# Designing a nanobody against a death-on-curing toxin

The target is a bacterial death-on-curing family toxin from a type II toxin-antitoxin system.

Target sequence: MLSLHLGGAAGLRDKGALDSALAQPSMSFGGQDLYPTLIDKAAALGFSLISNHPFIDGNKRIGHAVMVIFLKLNGMDIEAPMDEQERLILSVAAGETGRDAFKCMAERA

Starting nanobody (VHH), numbered sequentially along the chain: QVQLVESGGGLVQAGGSLRLSCAASGSVDGVILMGWYRQAPGKQRELVAAILLGAMEFYADSVKGRFTLSRDNAKNTVYLQMNSLKPEDTAVYYCNVYDGRNYWGQGTQVTVSS

A model of the two together, with the target as the first chain:
């Protein structure tokens, strides 16, 4: 489970929204992981942080950064323009883009 | 482009401390993360600690409570204070800056003897 340590200027608007977003990667339904792969979990985490708006400001930047850190802590890395990463994260969360494209982007470095 | 200058590695006995420094020069606009990776012999390079510019610090579970990030924004410098060092911490430590691309320092050797 990713632990988040707030050390300053980010300002928390809604702790429940934050906690809900941080719980998304671990969610299950009927005993099955809702997000079975690392890529699915990372996309769910990033998308939920952005959508739930838990911080006063910077939710898009923070959500993106936390998703990237989640991947890096789990042995993956992404090298792509930041806008391309954002588009793919949102697309994976919506079920539109294959996980192979996202994994390929993470291995380009 | 960002250029990174690392310092502070060395040989230390278990239980000892070291402080690594990483100074970033060039444009840091668009940088999301600065931090440290390490690579031990025969292992993949792993994230040790990172800071989101402006607030948040992240640590690998293996170093939490022992390693502490700090920074000097005026110098674009990030520090890694490493306390209670263990032989398992032996690795080349790399400074990293991330803006969608990874920028790496040359690495500094940390060796922890038992």

All structures and changes in binding described here come from computation, not from experiment.

## Candidate 1

Problem: May I ask whether the binder edits L52R and A55K are bad news for binding?

Solution: Neither good nor bad, by prediction. In CDR2, binder residue 52 gives up contact with target I62 and A65 and puts a positive charge near target R61, while K55 keeps the backbone hydrogen bond to target G7. A new bond from binder D61 to target S3 may compensate. The starting nanobody remains the parent sequence.

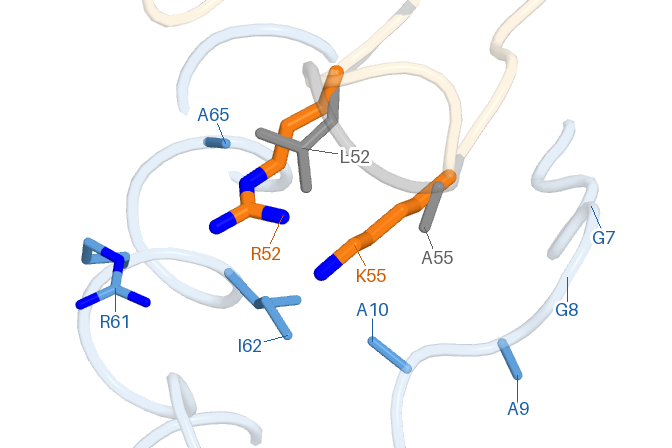
L52R and A55K near target G7, R61, I62 and A65, with old side chains gray, new ones orange and target residues blue. In every panel, a dashed line is a polar contact in that particular model; the text counts only contacts that most of the models share.

## Candidate 2

Problem: Rate L52V with Y98E as positive, negative or null for affinity.

Solution: Negative, the prediction says. Binder V52 still meets target I62 and A65. In CDR3, E98 forms a salt bridge with target K72 but loses tyrosine's packing against target V68 and hydrogen bonds to I78 and Q85. That exchange may be the costly one, though neither edit is isolated.

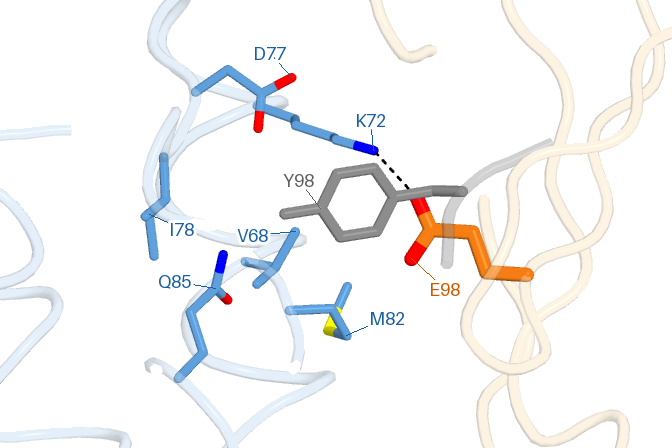
Y98E among target V68, K72, I78 and Q85.

## Candidate 3

Problem: N102H would impair recognition of the target. True?

Solution: True; predicted recognition is greatly impaired. Binder N102, in CDR3, hydrogen-bonds to target K72, D77 and E79. With histidine the complex cannot be modelled reliably, perhaps because the ring fits poorly where a small amide links charged neighbours.

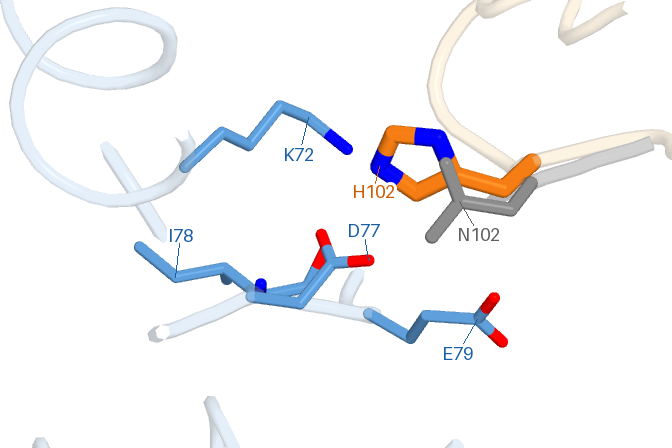
N102H laid onto the parent sequence's pose, beside target K72, D77 and E79.

## Candidate 4

Problem: Does I32L disrupt the binder's association with the target?

Solution: No, association is predicted to improve. This CDR1 residue keeps its contacts with target A65 and M82 and adds H64. Leucine branches farther from the backbone than isoleucine, which may suit this helix. Binder L33 also reaches target V68, and binder L52 and L53 engage target R61. I32L joins the parent sequence.

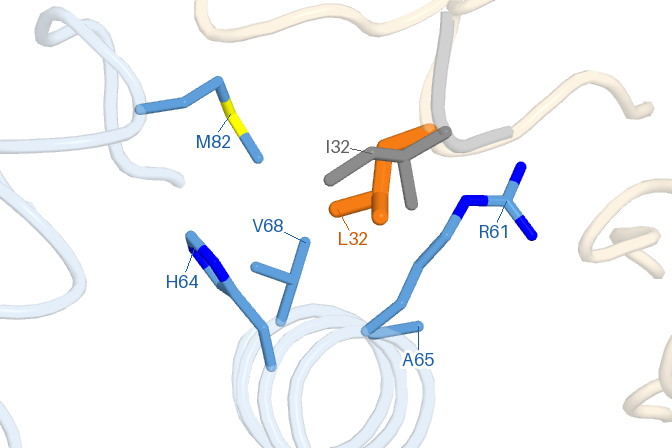
I32L beside target H64, A65 and M82.

## Candidate 5

Problem: What happens to binding when the binder carries E57I and N96H?

Solution: Predicted binding deteriorates. In CDR2, residue 57 moves its backbone hydrogen bond from target H5 to G7, while CDR3 residue 96 only grazes target K72 before and after. Binder L52 and L53 lose target R61, but the contacts do not single out either edit.

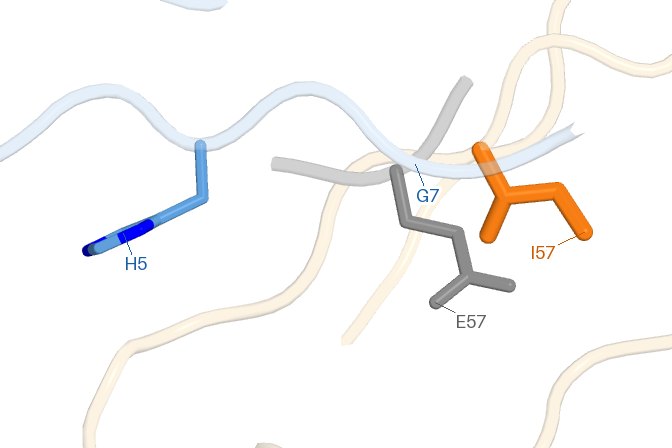
E57I beside target H5 and G7.

## Candidate 6

Problem: May I ask whether F58A is bad news for binding?

Solution: No, predicted binding is about level. Binder F58, in CDR2, lies against target L4, V66 and I69, whereas alanine reaches only I69. Neighbours may make up for the missing ring, as binder A50 now meets target I69 and binder M56 meets target V66. The edit is not kept.

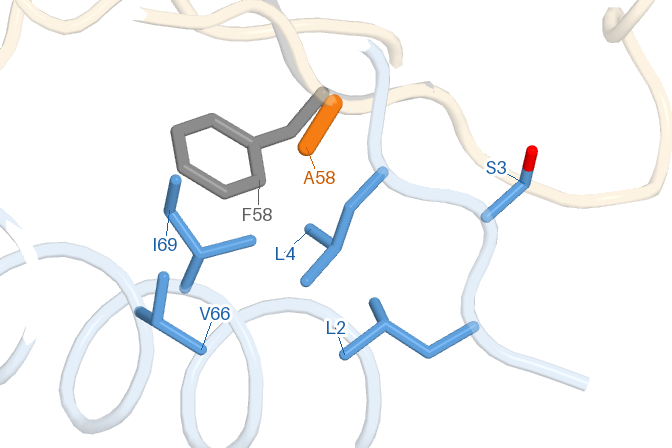
F58A near target L4, V66 and I69.

## Candidate 7

Problem: Rate L33F with E57W as positive, negative or null for affinity.

Solution: Null, as modelled. In CDR1, F33 adds target A65 and K72 to leucine's contacts with V68 and I69. Binder W57 rests on target G7 and G8, its backbone bonding to G7 instead of H5. Losses may offset these gains, since binder L52 leaves target R61 and I62 for V66 and I69. Neither edit is kept here.

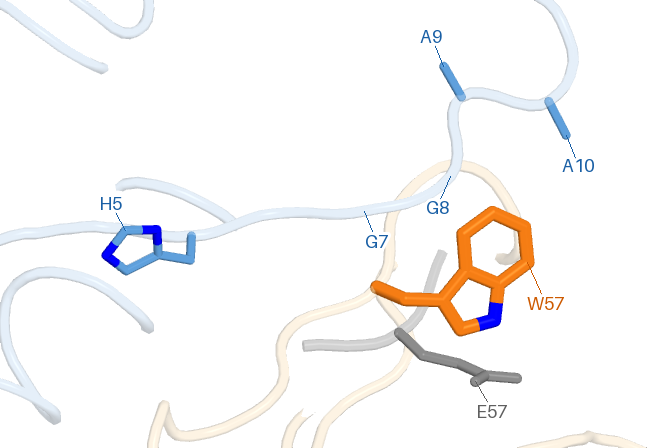
E57W along target H5, G7 and G8.

## Candidate 8

Problem: Does L33F alone disrupt association with the target?

Solution: No, computed association is essentially unaffected. The larger ring retains target V68 and I69 and adds K72, but binder L52 again loses target R61 and I62, possibly cancelling the benefit. The parent sequence stays as it is.

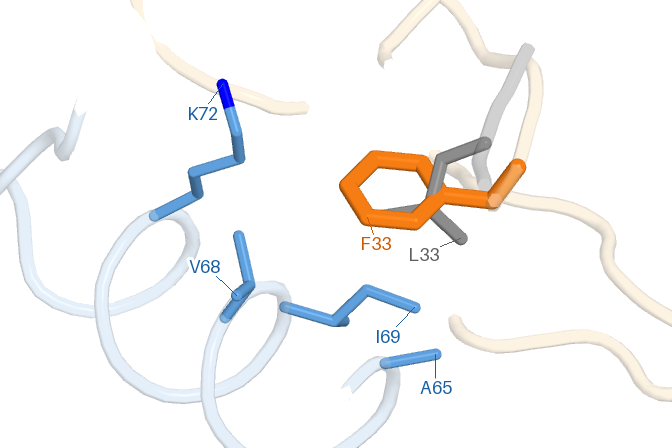
L33F facing target A65, V68, I69 and K72.

## Candidate 9

Problem: What happens to binding when the binder carries E57H?

Solution: Binding is expected to stay level. Binder H57 touches target G7 and bonds to its backbone instead of that of target H5. A main-chain bond needs no particular side chain, which may explain the tolerance. The edit is set aside.

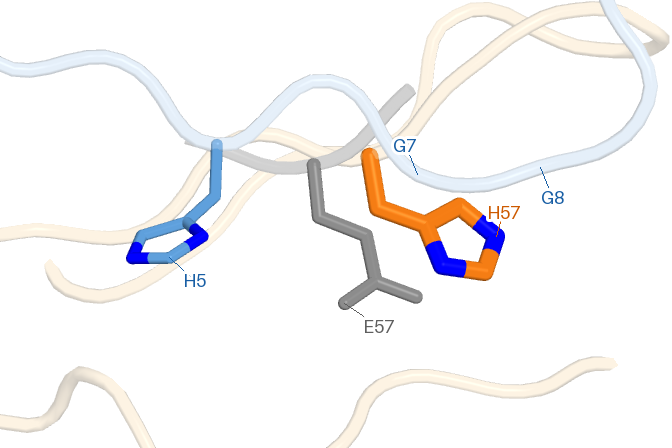
E57H beside target H5, G7 and G8.

## Candidate 10

Problem: May I ask whether Y98N is bad news for binding?

Solution: Yes, predicted binding is weaker. Binder Y98 nestles against target V68, K72 and I78 and hydrogen-bonds to Q85 and the I78 backbone. Asparagine merely brushes target K72, D77 and I78; though polar, it seems too short to do tyrosine's work.

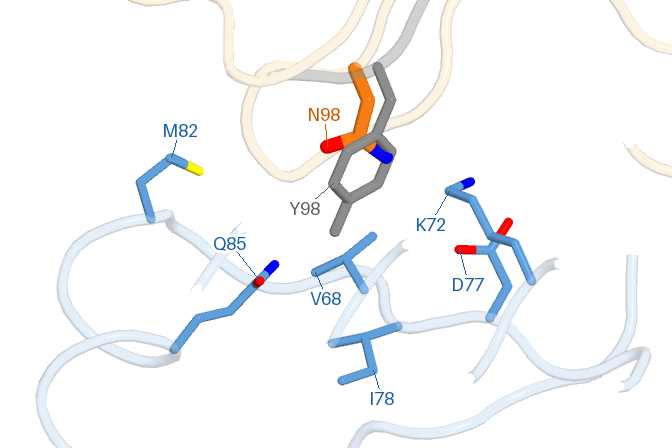
Y98N among target V68, K72, D77, I78 and Q85.

## Candidate 11

Problem: Rate L52M with F58L as positive, negative or null for affinity.

Solution: Negative, by computation. Binder M52 keeps target A65 but trades R61 and I62 for V66 and I69. Binder L58 retains target I69 while losing L4 and V66. Since alanine is tolerated at 58, the missing ring alone is an unlikely cause; methionine, leucine's shape or the pairing could be responsible.

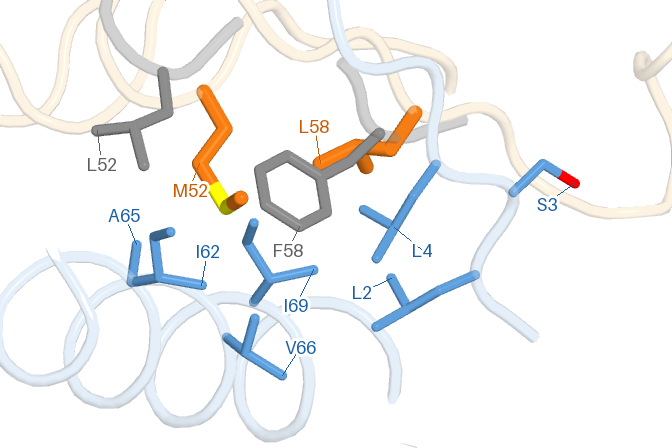
F58L and L52M near target L4, I62, A65, V66 and I69.

## Candidate 12

Problem: F58M with Y98E would impair recognition of the target. True?

Solution: True, and the predicted loss is large. No dependable structure emerges, so the new contacts are unknown. The binder loses the ring facing target L4, V66 and I69 as well as the one facing V68, K72 and I78. The result fits earlier losses at binder position 98, although F58M may contribute.

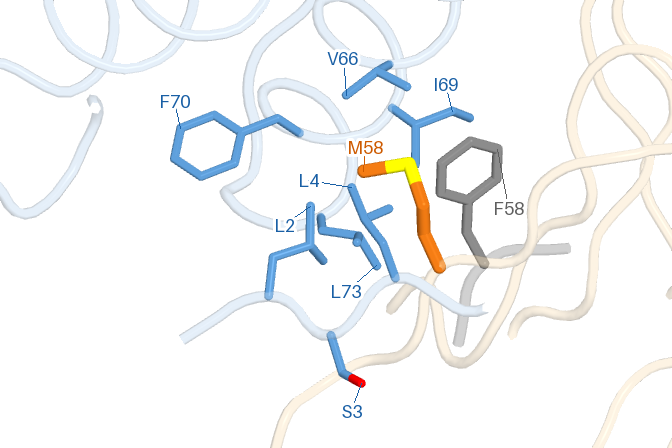
F58M near target L4, V66, I69 and L73.

## Candidate 13

Problem: Does Y98L disrupt association with the target?

Solution: Yes, predicted association is severely disrupted, and the binder cannot be placed with any certainty. Leucine lacks both the flat ring and the hydroxyl available to bond with target I78 and Q85. Hydrophobicity alone appears insufficient here.

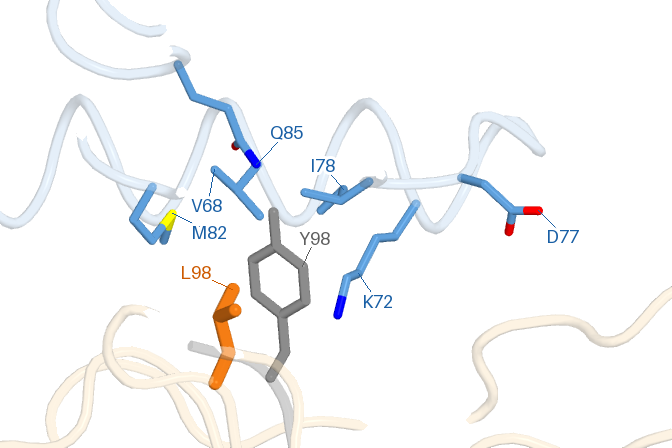
Y98L with target V68, K72, I78 and Q85.

## Candidate 14

Problem: What happens to binding when the binder carries L33F and L52I?

Solution: Predicted binding improves. Binder F33 extends from target V68 and I69 to A65 and K72. Binder I52 gives up target R61, keeps I62 and A65, and adds V66 and I69, while binder M56 gains target A9 and L18.

L33F alone is neutral, so the gain probably comes from L52I or from the combination. Isoleucine holds target I62 beside the new ring, which leucine fails to do in candidates 7 and 8, suggesting a better joint fit to the hydrophobic helix face. Both edits join I32L in the parent sequence.

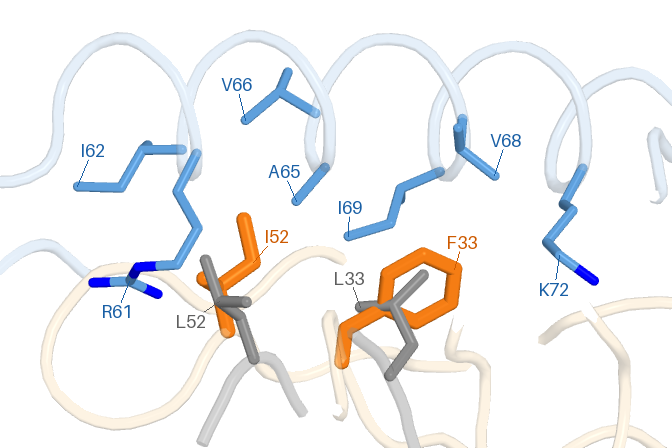
L52I and L33F against target I62, A65, V66, V68, I69 and K72.

## Candidate 15

Problem: May I ask whether L32M with E57M is bad news for binding?

Solution: Yes, very bad news in the prediction. Binder M32 exchanges target R61 for V68, and the backbone of binder residue 57 pairs with target H5 instead of G7 and G8. Binder F33 also loses target A65 and V68. Both strand pairing and helix packing seem disturbed, with neither edit isolated.

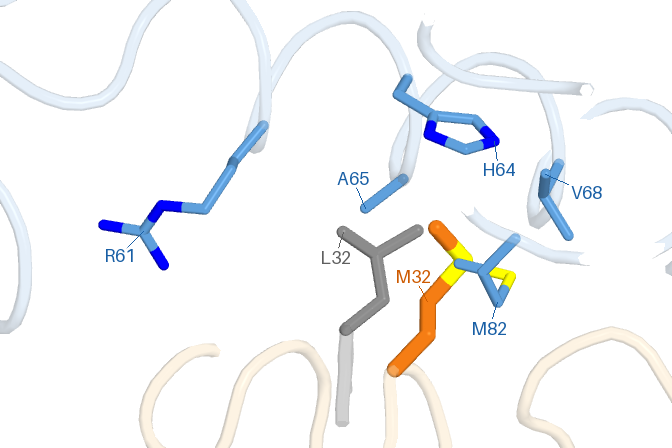
L32M among target R61, H64, A65, V68 and M82.

## Candidate 16

Problem: Rate Y59E as positive, negative or null for affinity.

Solution: Strongly negative, as computed. Binder Y59, in CDR2, lies over target H5 and G7 and pairs with the H5 backbone. Glutamate makes no lasting contact, and the binder shifts on the target. The ring may be what steadies this stretch of backbone pairing.

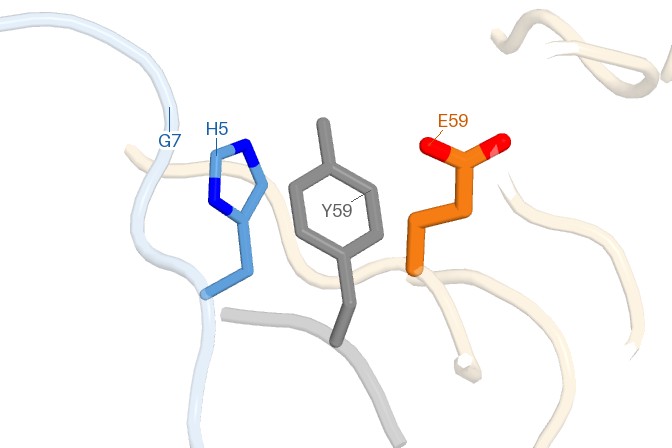
Y59E beside target H5 and G7.

## Candidate 17

Problem: L32Q with E57W would impair recognition of the target. True?

Solution: True; recognition is predicted to suffer. Binder Q32 keeps target A65 and M82 but loses R61 and H64. Binder W57 touches target G7, yet its backbone bonding moves from G7 and G8 to H5. The binder sits differently, and either edit could contribute.

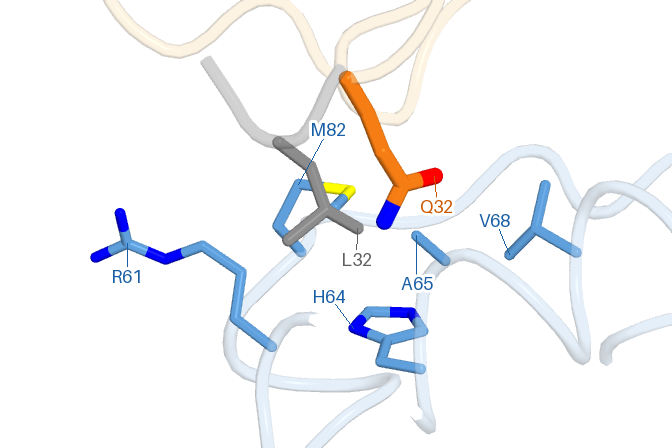
L32Q near target R61, H64, A65 and M82.

## Candidate 18

Problem: Does L32Q alone disrupt association with the target?

Solution: Yes, modelled association falls sharply. Glutamine again loses target R61 and H64, though it gains V68, and neighbouring binder F33 loses target A65 and V68. A polar amide probably suits this largely nonpolar patch poorly. The contacts do not explain why the loss is milder alongside E57W.

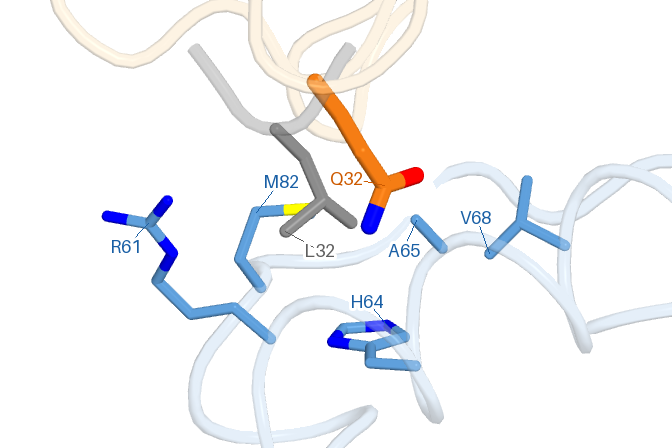
L32Q with target R61, H64, A65, V68 and M82.

## Candidate 19

Problem: What happens to binding when the binder carries F33Y and N102S?

Solution: Binding is predicted to deteriorate greatly. Binder Y33 keeps target I69 and K72 but loses A65 and V68. Binder S102 still bonds to target E79 but no longer to K72 or D77. A hydroxyl on a hydrophobic face and a shortened polar side chain could each be costly.

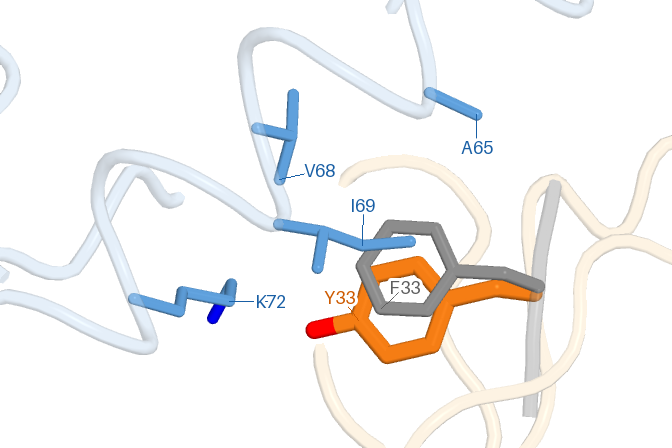
F33Y facing target A65, V68, I69 and K72.

## The best design and what the target wants

Candidate 14 is the best overall. It carries I32L, L33F and L52I, and is predicted to bind far better than the starting nanobody, with a confidently modelled interface.

Final sequence: QVQLVESGGGLVQAGGSLRLSCAASGSVDGVLFMGWYRQAPGKQRELVAAIILGAMEFYADSVKGRFTLSRDNAKNTVYLQMNSLKPEDTAVYYCNVYDGRNYWGQGTQVTVSS

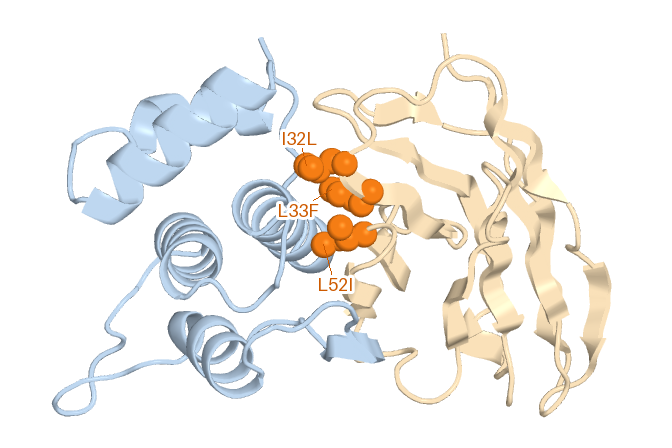
The whole final complex, with the target pale blue, the binder pale orange and the side chains from I32L, L33F and L52I as orange spheres.

The predictions favor closely fitted hydrophobic side chains against the target helix from R61 to K72: leucine at binder position 32, and phenylalanine at 33 together with isoleucine at 52. Shape appears to matter, since both improvements involve exchanging leucine and isoleucine.

Along target H5 to A10, they favor backbone pairing through binder residues 55, 57 and 59, with tyrosine retained at 59. Binder positions 57 and 58 accept some substitutions in an earlier parent sequence, but none brings a gain. In CDR3, they favor Y98, which combines packing with hydrogen bonds, and N102, whose amide links target K72, D77 and E79.

The predictions argue against glutamine at binder position 32, glutamate at 59, and every tested replacement of Y98 or N102, even one that offers a new salt bridge.